The starting design is a helical minibinder of 90 residues that rests its first two helices against HsaB, the reductase subunit of a flavin-dependent monooxygenase from Actinomycetes.

Target: MTSDTTLDAATLREAFGHFPTGVVAIAAEIGGTRTGLAASTFVPVSLDPPLVAFCVQNSSTTWPNLRVAPRLGISVLGEAHDDAARTLAAKTGDRFAGLDTSTTESGAVFIGGTTAWIETSIQSEVPAGDHAIVILNIHGLTVHSTVAPIVFHRSKFRKLIG

Starting design: SGGSEEEYREESRKDAEGVAERLERLAEQGQPLSKQELLLAARLFAKAYGAERAFREFQRELSRAKSPEEQFRVFVRFLRRVREEYERSQ

A model of the two together, with the target as the first chain:
């Protein structure tokens, strides 16, 4: 192994992409407007208390508006949701155009046809370099066992092979 | 159904307090908070406490605040006022 390895953003992103992930949508309705983002950094954290987490870029222009929601809906995207993931990542336009959504009384927004719905509230945000780790309390779950998840690997949306 | 109205209102107040406390922590950590974040959080808080008059006064004060620091002070004063009025009404 050489002694000179440059840890620039491109090298890191390429390396990180070799770790396969799912993709979640994180969404809420705030002030009458649906807001949301997609994230591949979702991780289950704790069973007692029940916690999950994800990482958000400090440069996100969406997160400041989304984090004031008292409840956030997390949808584990299914294998047919590659377009939804791209749309939710878009900087302009109606991010929910063409998506079947459900809004709870508390304002959590879920995407229909996804693998799972997780209703949450933010417990804390932990600074971590150019991101923050967002830790969330779980309030409720719905699992849709027949929906296969989308996989994100090497910057591509993929399907599980059975 | 009707028997859970008090639980719903209490849960709404806890949710609104949670949002306000998180914004206060972010401010203490030096995170810039936008006017829009403060407005949305205050609206949630006012709805949970039934504090429409205090919210209208907050909106006027917020519109006149010129710096993020001033805007945050207006927000904190609003929260204190709403909590104190609620406590007196109990």
């Amino acid at each position: 192994m050489t002694s000179d390895t440059t840890l620039d953003a491109a090298t890191l992103r390429e390396a990180f992409g070799h770790f396969p992930t799912g993709v979640v949508a994180i969404a809420a309705e705030i002030g009458g407007t649906r807001t949301g983002l997609a994230a591949s950094t979702f991780v289950p954290v704790s069973l007692d208390p029940p916690l999950v987490a994800f990482c958000v870029q400090n440069s996100s222009t969406t997160w400041p508006n989304l984090r004031v929601a008292p409840r956030l809906g997390i949808s584990v995207l299914g294998e047919a949701h590659d377009d939804a993931a791209r749309t939710l990542a878009a900087k302009t336009g109606d991010r929910f155009a063409g998506l079947d959504t459900s809004t709870t009384e508390s304002g959590a927004v879920f995407i229909g046809g996804t693998t799972a719905w997780i209703e949450t509230s933010i417990q804390s945000e932990v600074p971590a370099g150019d991101h923050a780790i967002v830790i969330l309390n779980i309030h409720g779950l719905t699992v849709h066992s027949t929906v296969a998840p989308i996989v994100f690997h090497r910057s591509k949306f993929r399907k599980l092979i059975g | 159904s009707g028997g859970s109205e008090e639980e719903y209102r209490e849960e709404s107040r806890k949710d609104a307090e949670g949002v306000a406390e998180r914004l206060e922590r972010l401010a203490e950590q030096g995170q810039p908070l936008s006017k829009q974040e403060l407005l949305l959080a205050a609206r949630l808080f006012a709805k949970a406490y039934g504090a429409e008059r205090a919210f209208r006064e907050f909106q006027r004060e917020l519109s006149r605040a010129k710096s993020p620091e001033e805007q945050f002070r207006v927000f904190v004063r609003f929260l204190r006022r709403v909590r104190e009025e609620y406590e007196r009404s109990q």

On binder helix 1, Y8 touches target E105, E11 and D15 form salt bridges with target R71, and V19 and L23 cover target V68. Binder R22 and R25 hydrogen bond to the target backbone, and L26 lies against target R67 and E125. On helix 2, E37 pairs with target R67, L40 meets target I30 and V68, and L44 meets target P70.

All structures and outcomes here are computed, so experiments might show something different. Each trial edits the parent sequence, meaning the best binder so far.

## Trial 1: position 22

Q: Would R to L at position 22 hurt how this binder sticks to the target?

A: Yes, it's predicted to hurt badly, so the parent sequence stays. Binder R22 hydrogen bonds to the backbone of target R67 and touches target I122. A leucine side chain cannot donate that bond, which may be why the variant finds no reliable placement.

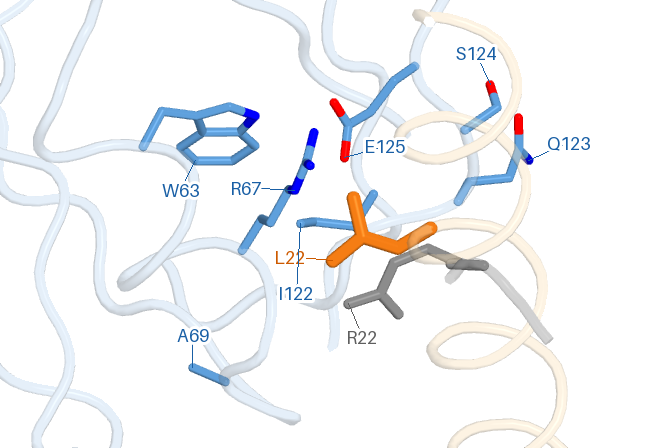
R to L at position 22 is overlaid on the parent's pose, with the old side chain gray, the new one orange and target residues, including R67 and I122, blue. Throughout, dashed lines are the polar contacts of just the one model drawn; only those that persist from model to model count as bonds in the text.

## Trial 2: positions 8 and 15

Q: Give me a call on Y to V at position 8 with D to Y at position 15: keep, cut, or indifferent?

A: Cut; predicted binding worsens greatly. In the parent sequence, Y8 touches target E105, while D15 meets target P70 and pairs with target R71. The edits shrink one side chain and remove the other's charge, and either could explain why the binding mode becomes uncertain.

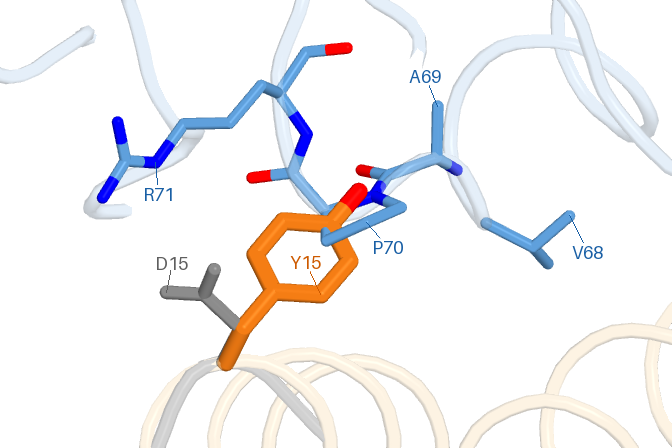
D to Y at position 15 is overlaid on the parent's pose beside target P70 and R71.

## Trial 3: position 37

Q: What happens to binding if we go with E to Q at position 37?

A: It is predicted to improve, and Q37 joins the parent sequence. This residue gives up its salt bridge with target R67, stays against target P64 and V68, and gains a hydrogen bond to the P64 backbone. An amide can donate to a carbonyl where a carboxylate cannot, which plausibly explains the gain.

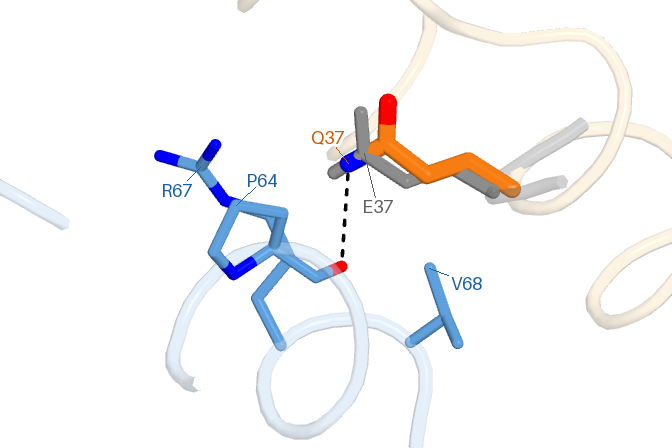
E to Q at position 37 appears with target P64, R67 and V68.

## Trial 4: position 22

Q: Up, down, or flat: how does R to I at position 22 affect binding?

A: Down, sharply, in the prediction, so R22 stays. Isoleucine is hydrophobic but cannot replace the hydrogen bond to the backbone of target R67, and no dependable pose emerges.

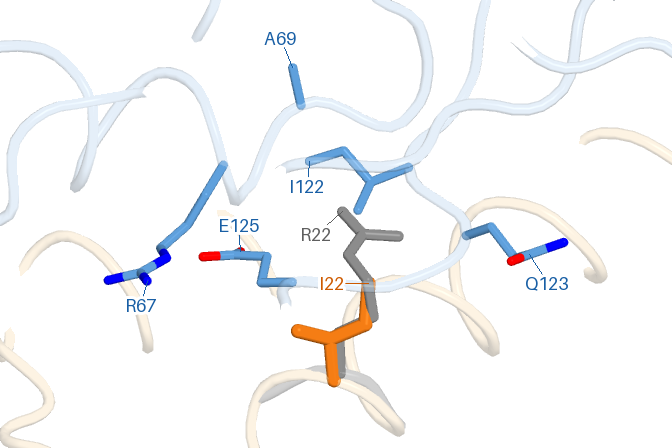
R to I at position 22 is overlaid on the parent's pose near target R67 and I122.

## Trial 5: positions 22 and 26

Q: Would R to E at position 22 with L to Y at position 26 hurt binding?

A: Yes, it's predicted to hurt severely, and both edits are dropped. Both original residues contact target R67, whereas the variant cannot be placed with confidence. Glutamate probably suits backbone carbonyls poorly, though the tyrosine may share the blame.

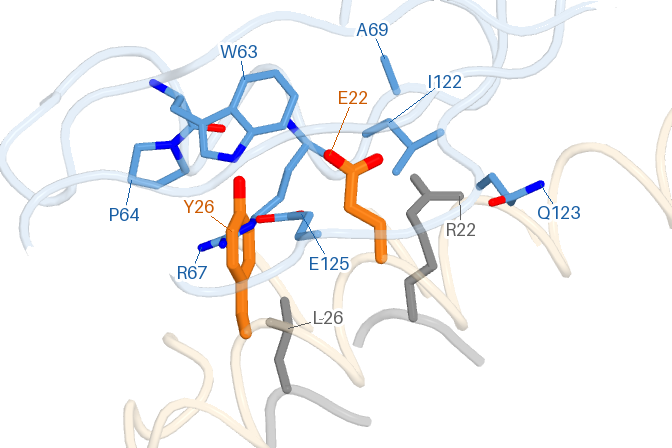
R to E at position 22 and L to Y at position 26 are overlaid on the parent's pose near target R67 and E125.

## Trial 6: positions 12 and 26

Q: Keep, cut, or indifferent: S to R at position 12 with L to W at position 26?

A: Keep both; modelled binding improves. Binder S12 has no lasting contact, but the longer R12 reaches target E105 and hydrogen bonds to target S106. Binder W26 offers target R67 a broad aromatic face in place of leucine.

Elsewhere, binder D15 gains a hydrogen bond to target S106 and binder R22 gains one to the backbone of target A69, while the salt bridges to target R71 disappear. Either edit could drive the improvement.

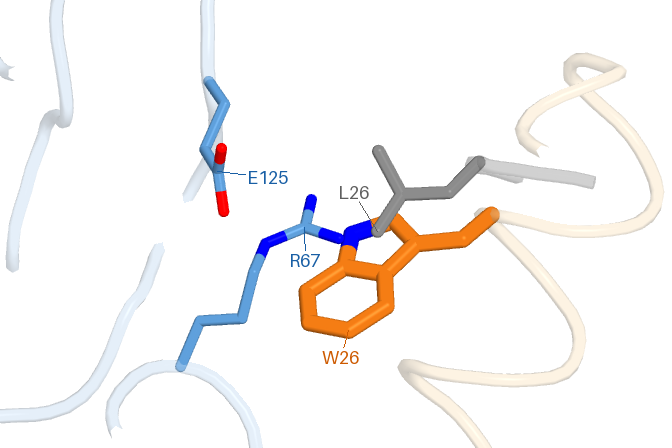
L to W at position 26 appears with target R67 and E125.

## Trial 7: positions 26 and 44

Q: What happens if we go with W to R at position 26 and L to I at position 44?

A: Predicted binding gets weaker, so neither edit stays. Binder R26 pairs with target E125 but brings positive charge close to target R67, while binder I44 preserves the contact with target P70. Repulsion is a plausible cause, though it is not isolated here.

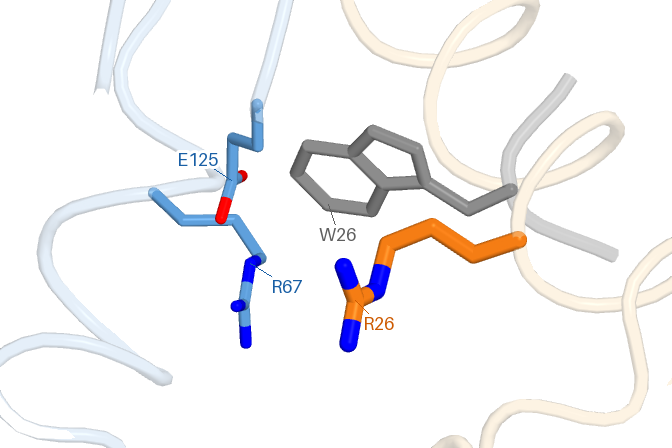
W to R at position 26 appears with target R67 and E125.

## Trial 8: positions 8 and 31

Q: Up, down, or flat: how does Y to R at position 8 with Q to E at position 31 affect binding?

A: Flat, as computed, so the parent sequence stands. Position 8's contact with target E105 becomes a salt bridge, as does position 31's hydrogen bond to target R67, and the bridges to target R71 return. Exposed charges must shed water to pair, which may offset the benefit, or the edits may cancel.

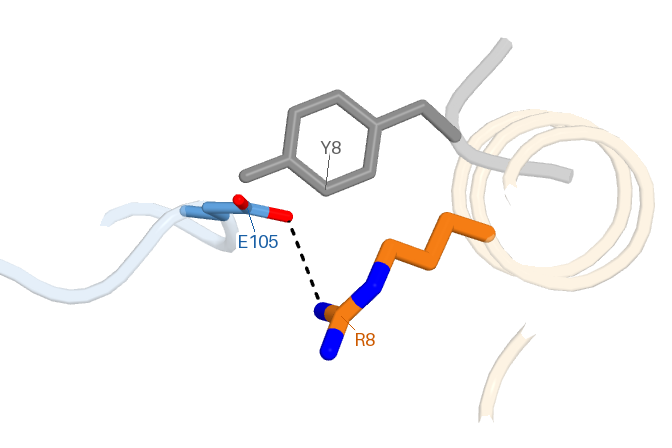
Y to R at position 8 appears with target E105.

## Trial 9: positions 31 and 71

Q: Would Q to E at position 31 with Q to S at position 71 hurt binding?

A: No, it's predicted to help, and both edits enter the parent sequence. In the binder's loop, E31 again replaces a hydrogen bond with a salt bridge to target R67. Binder position 71, on helix 4, has no persistent target contact before or after. The bridge is the visible explanation, but E31 is never tested alone and its previous pairing is flat.

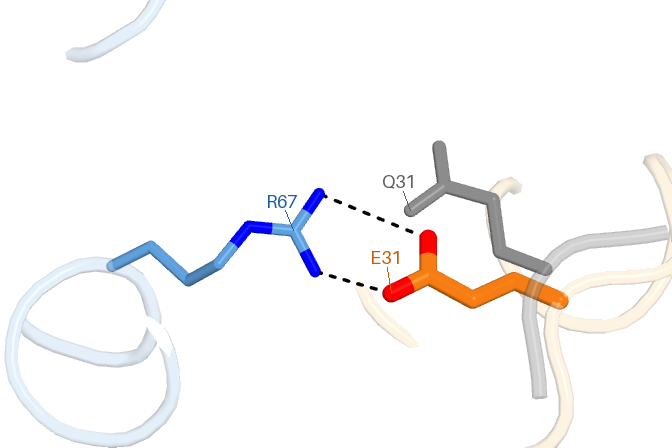
Q to E at position 31 appears with target R67.

## Trial 10: position 22

Q: Give me a call on R to F at position 22: keep, cut, or indifferent?

A: Cut; expected binding is far worse. Binder R22 now hydrogen bonds to the backbone of target R67, V68 and A69. A phenyl ring can supply none of this, which probably explains the lack of a convincing pose.

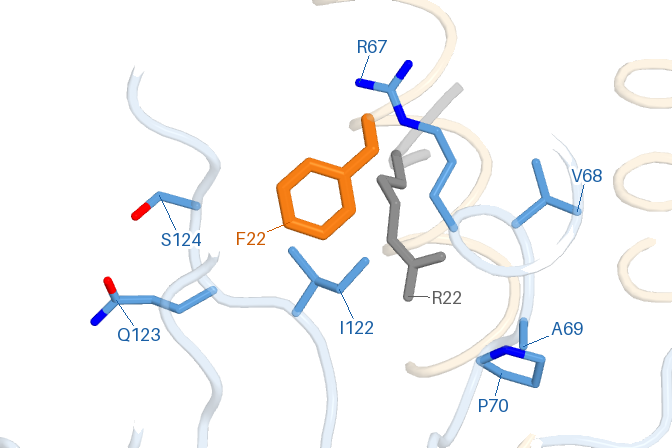
R to F at position 22 appears with target R67, V68 and A69.

## Trial 11: positions 12 and 19

Q: What happens with R to T at position 12 and V to H at position 19?

A: Modelled binding gets much weaker, and both are dropped. The pose is uncertain, but threonine is probably too short to reach target E105 and S106 as arginine does. Polar histidine may also fit poorly where valine covers target V68 and P70.

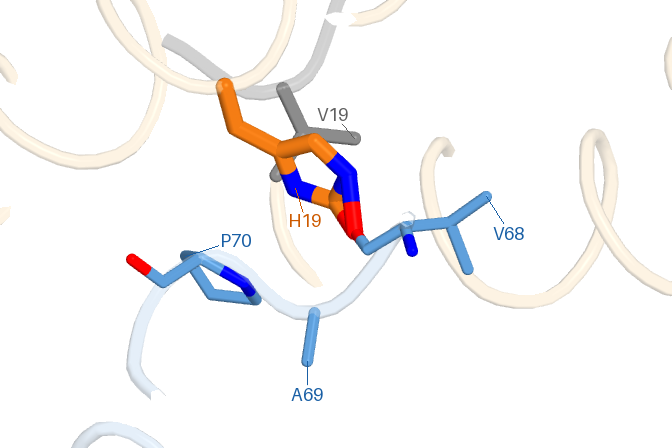
V to H at position 19 appears with target V68 and P70.

## Trial 12: positions 40 and 44

Q: Up, down, or flat for L to F at position 40 with L to R at position 44?

A: Far down, by prediction, so both leucines stay. Binder F40 keeps target I30 but trades target N65 for V68. Binder R44 still meets target P70 and adds a bond to the backbone of target S106. Meanwhile, binder R12 loses target E105 and binder D15 loses its bond to S106, suggesting that the new contacts displace better ones.

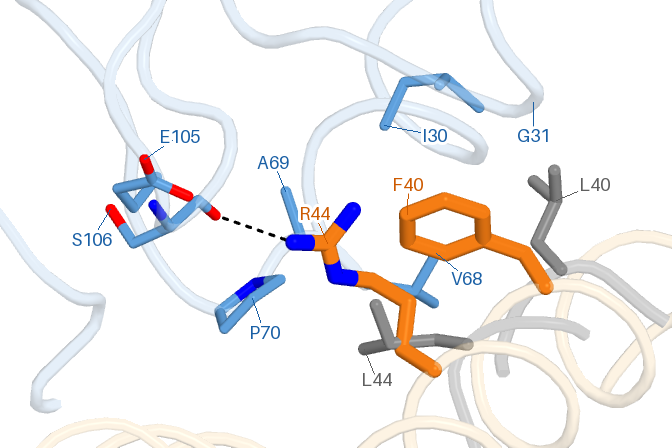
L to F at position 40 and L to R at position 44 appear with target I30, V68, P70 and S106.

## Trial 13: positions 15 and 40

Q: Would D to S at position 15 with L to M at position 40 hurt binding?

A: Yes, the predicted loss is large, and neither is kept. Binder M40 retains leucine's contacts with target I30 and N65, but binder S15 only grazes target P70 and lacks aspartate's bond to target S106. Binder R12 also loses its bond to S106, so disruption along this target loop may be responsible.

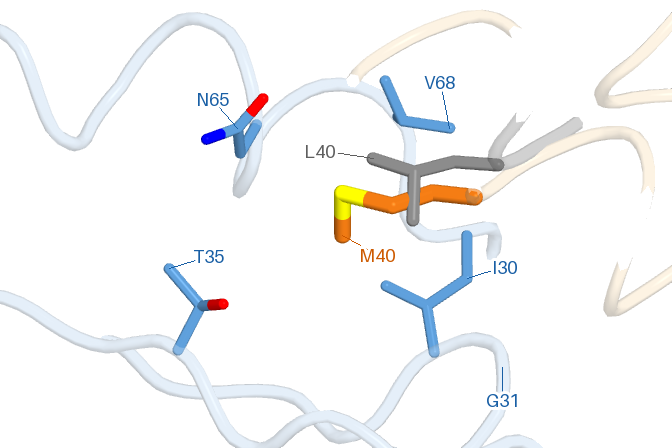
L to M at position 40 appears with target I30 and N65.

## Trial 14: positions 8 and 26

Q: Keep, cut, or indifferent: Y to R at position 8 with W to R at position 26?

A: Cut; computed binding worsens greatly. Binder R8 hardly reaches target E105, where tyrosine rests, and binder R26 again sits near the like charge of target R67. New salt bridges to target E125 and R71 apparently cannot compensate for these changes and the lost bonds to target S106.

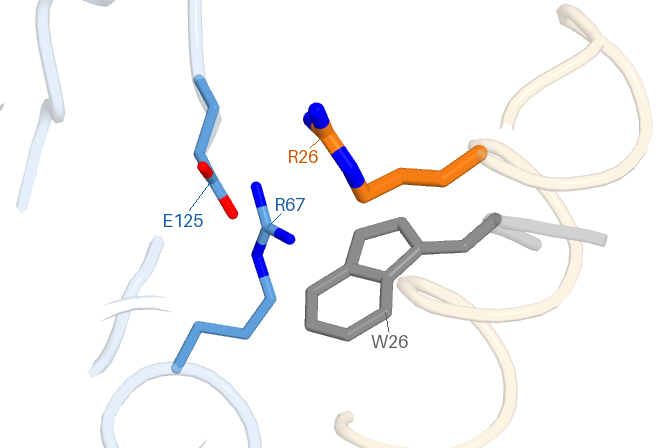
W to R at position 26 is drawn beside target R67 and E125.

## Trial 15: position 22

Q: What happens to binding with R to W at position 22?

A: It is predicted to get much weaker, so R22 remains. No trustworthy pose emerges. Tryptophan can donate a hydrogen bond, but its rigid ring probably cannot reproduce arginine's hold on the target backbone from R67 to A69.

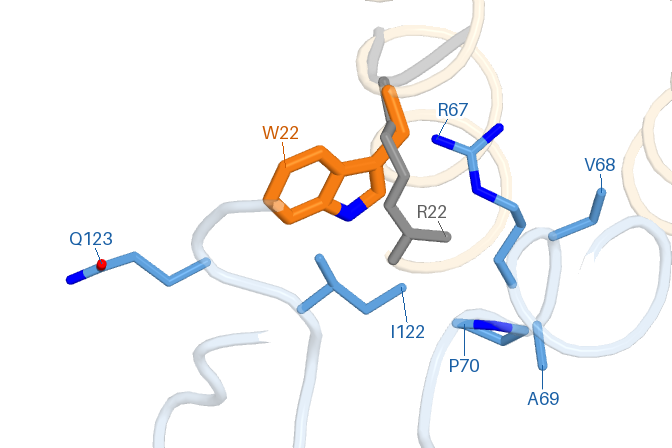
R to W at position 22 is overlaid on the parent's pose near target R67, V68 and A69.

## Trial 16: positions 12 and 40

Q: Up, down, or flat for R to F at position 12 with L to W at position 40?

A: Steeply down in the model, and both are dropped. Binder F12 loses arginine's salt bridge to target E105 and hydrogen bond to target S106. Binder W40 adds target V68 to leucine's contacts, but binder R22 loses its bond to that residue's backbone. Lost polar contacts and crowding could both contribute.

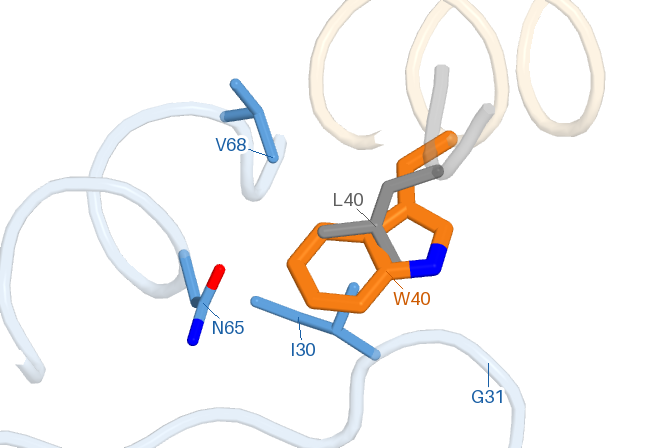
L to W at position 40 appears with target I30, N65 and V68.

## Trial 17: positions 19 and 40

Q: Would V to Y at position 19 with L to H at position 40 hurt binding?

A: Yes, it's expected to hurt greatly, so the parent sequence stands. Binder V19 lies against target V68 and P70, and binder L40 against target I30 and N65. More polar rings may fit these sites poorly, though the variant's placement is too uncertain to tell.

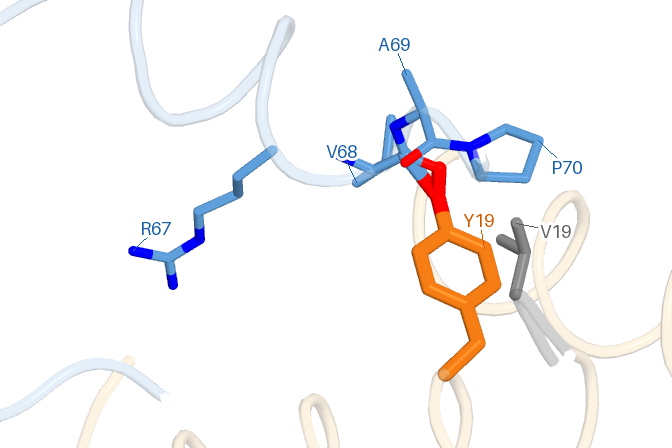
V to Y at position 19 appears with target V68 and P70.

## Trial 18: positions 15 and 40

Q: Give me a call on D to Y at position 15 with L to F at position 40: keep, cut, or indifferent?

A: Cut; predicted binding is far worse, with no clear binding mode. Bulky rings may disturb binder D15's site at target P70 and S106, binder L40's site at target I30 and N65, or both.

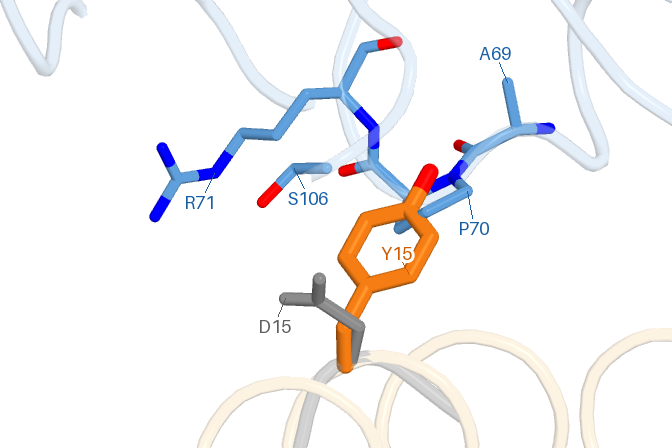
D to Y at position 15 is overlaid on the parent's pose near target P70 and S106.

## What this target wants

The best design comes from trial 9 and is predicted to bind far better than the start, with a confidently modelled interface. It carries S to R at position 12, L to W at position 26, Q to E at position 31, E to Q at position 37 and Q to S at position 71.

Final design: SGGSEEEYREERRKDAEGVAERLERWAEQGEPLSKQQLLLAARLFAKAYGAERAFREFQRELSRAKSPEESFRVFVRFLRRVREEYERSQ

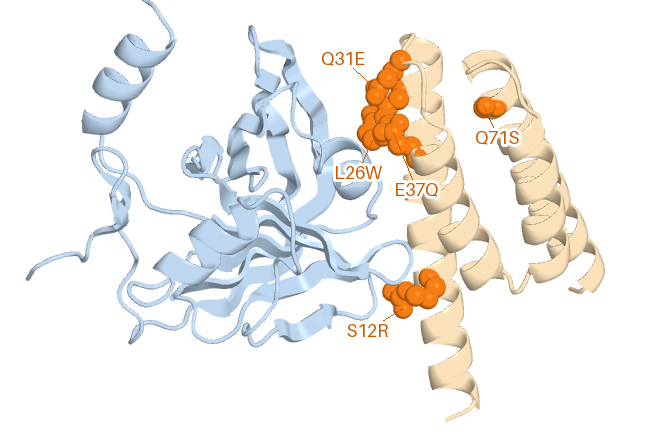
The final complex shows the target in pale blue and the binder in pale orange, with side chains that differ from the start as orange spheres.

The predictions most clearly favor binder side chains that donate hydrogen bonds to the target backbone: arginine at position 22 for target R67 to A69, and glutamine at position 37 for target P64. Single edits support both.

With less certainty, because the evidence comes from paired edits, they favor aromatic W26 and acidic E31 around target R67, and long, basic R12 with short, acidic D15 along target E105 and S106, where Y8 also rests. They also favor aliphatic side chains at binder positions 19, 40 and 44, covering target I30, V68 and P70.

The predictions argue against replacing binder R22, putting positive charge at position 26, or adding rings at positions 15, 19 and 40. Extra salt bridges to target R71 bring no consistent benefit, so the favored binder puts its backbone hydrogen bonds and its hold on target E105 and S106 first.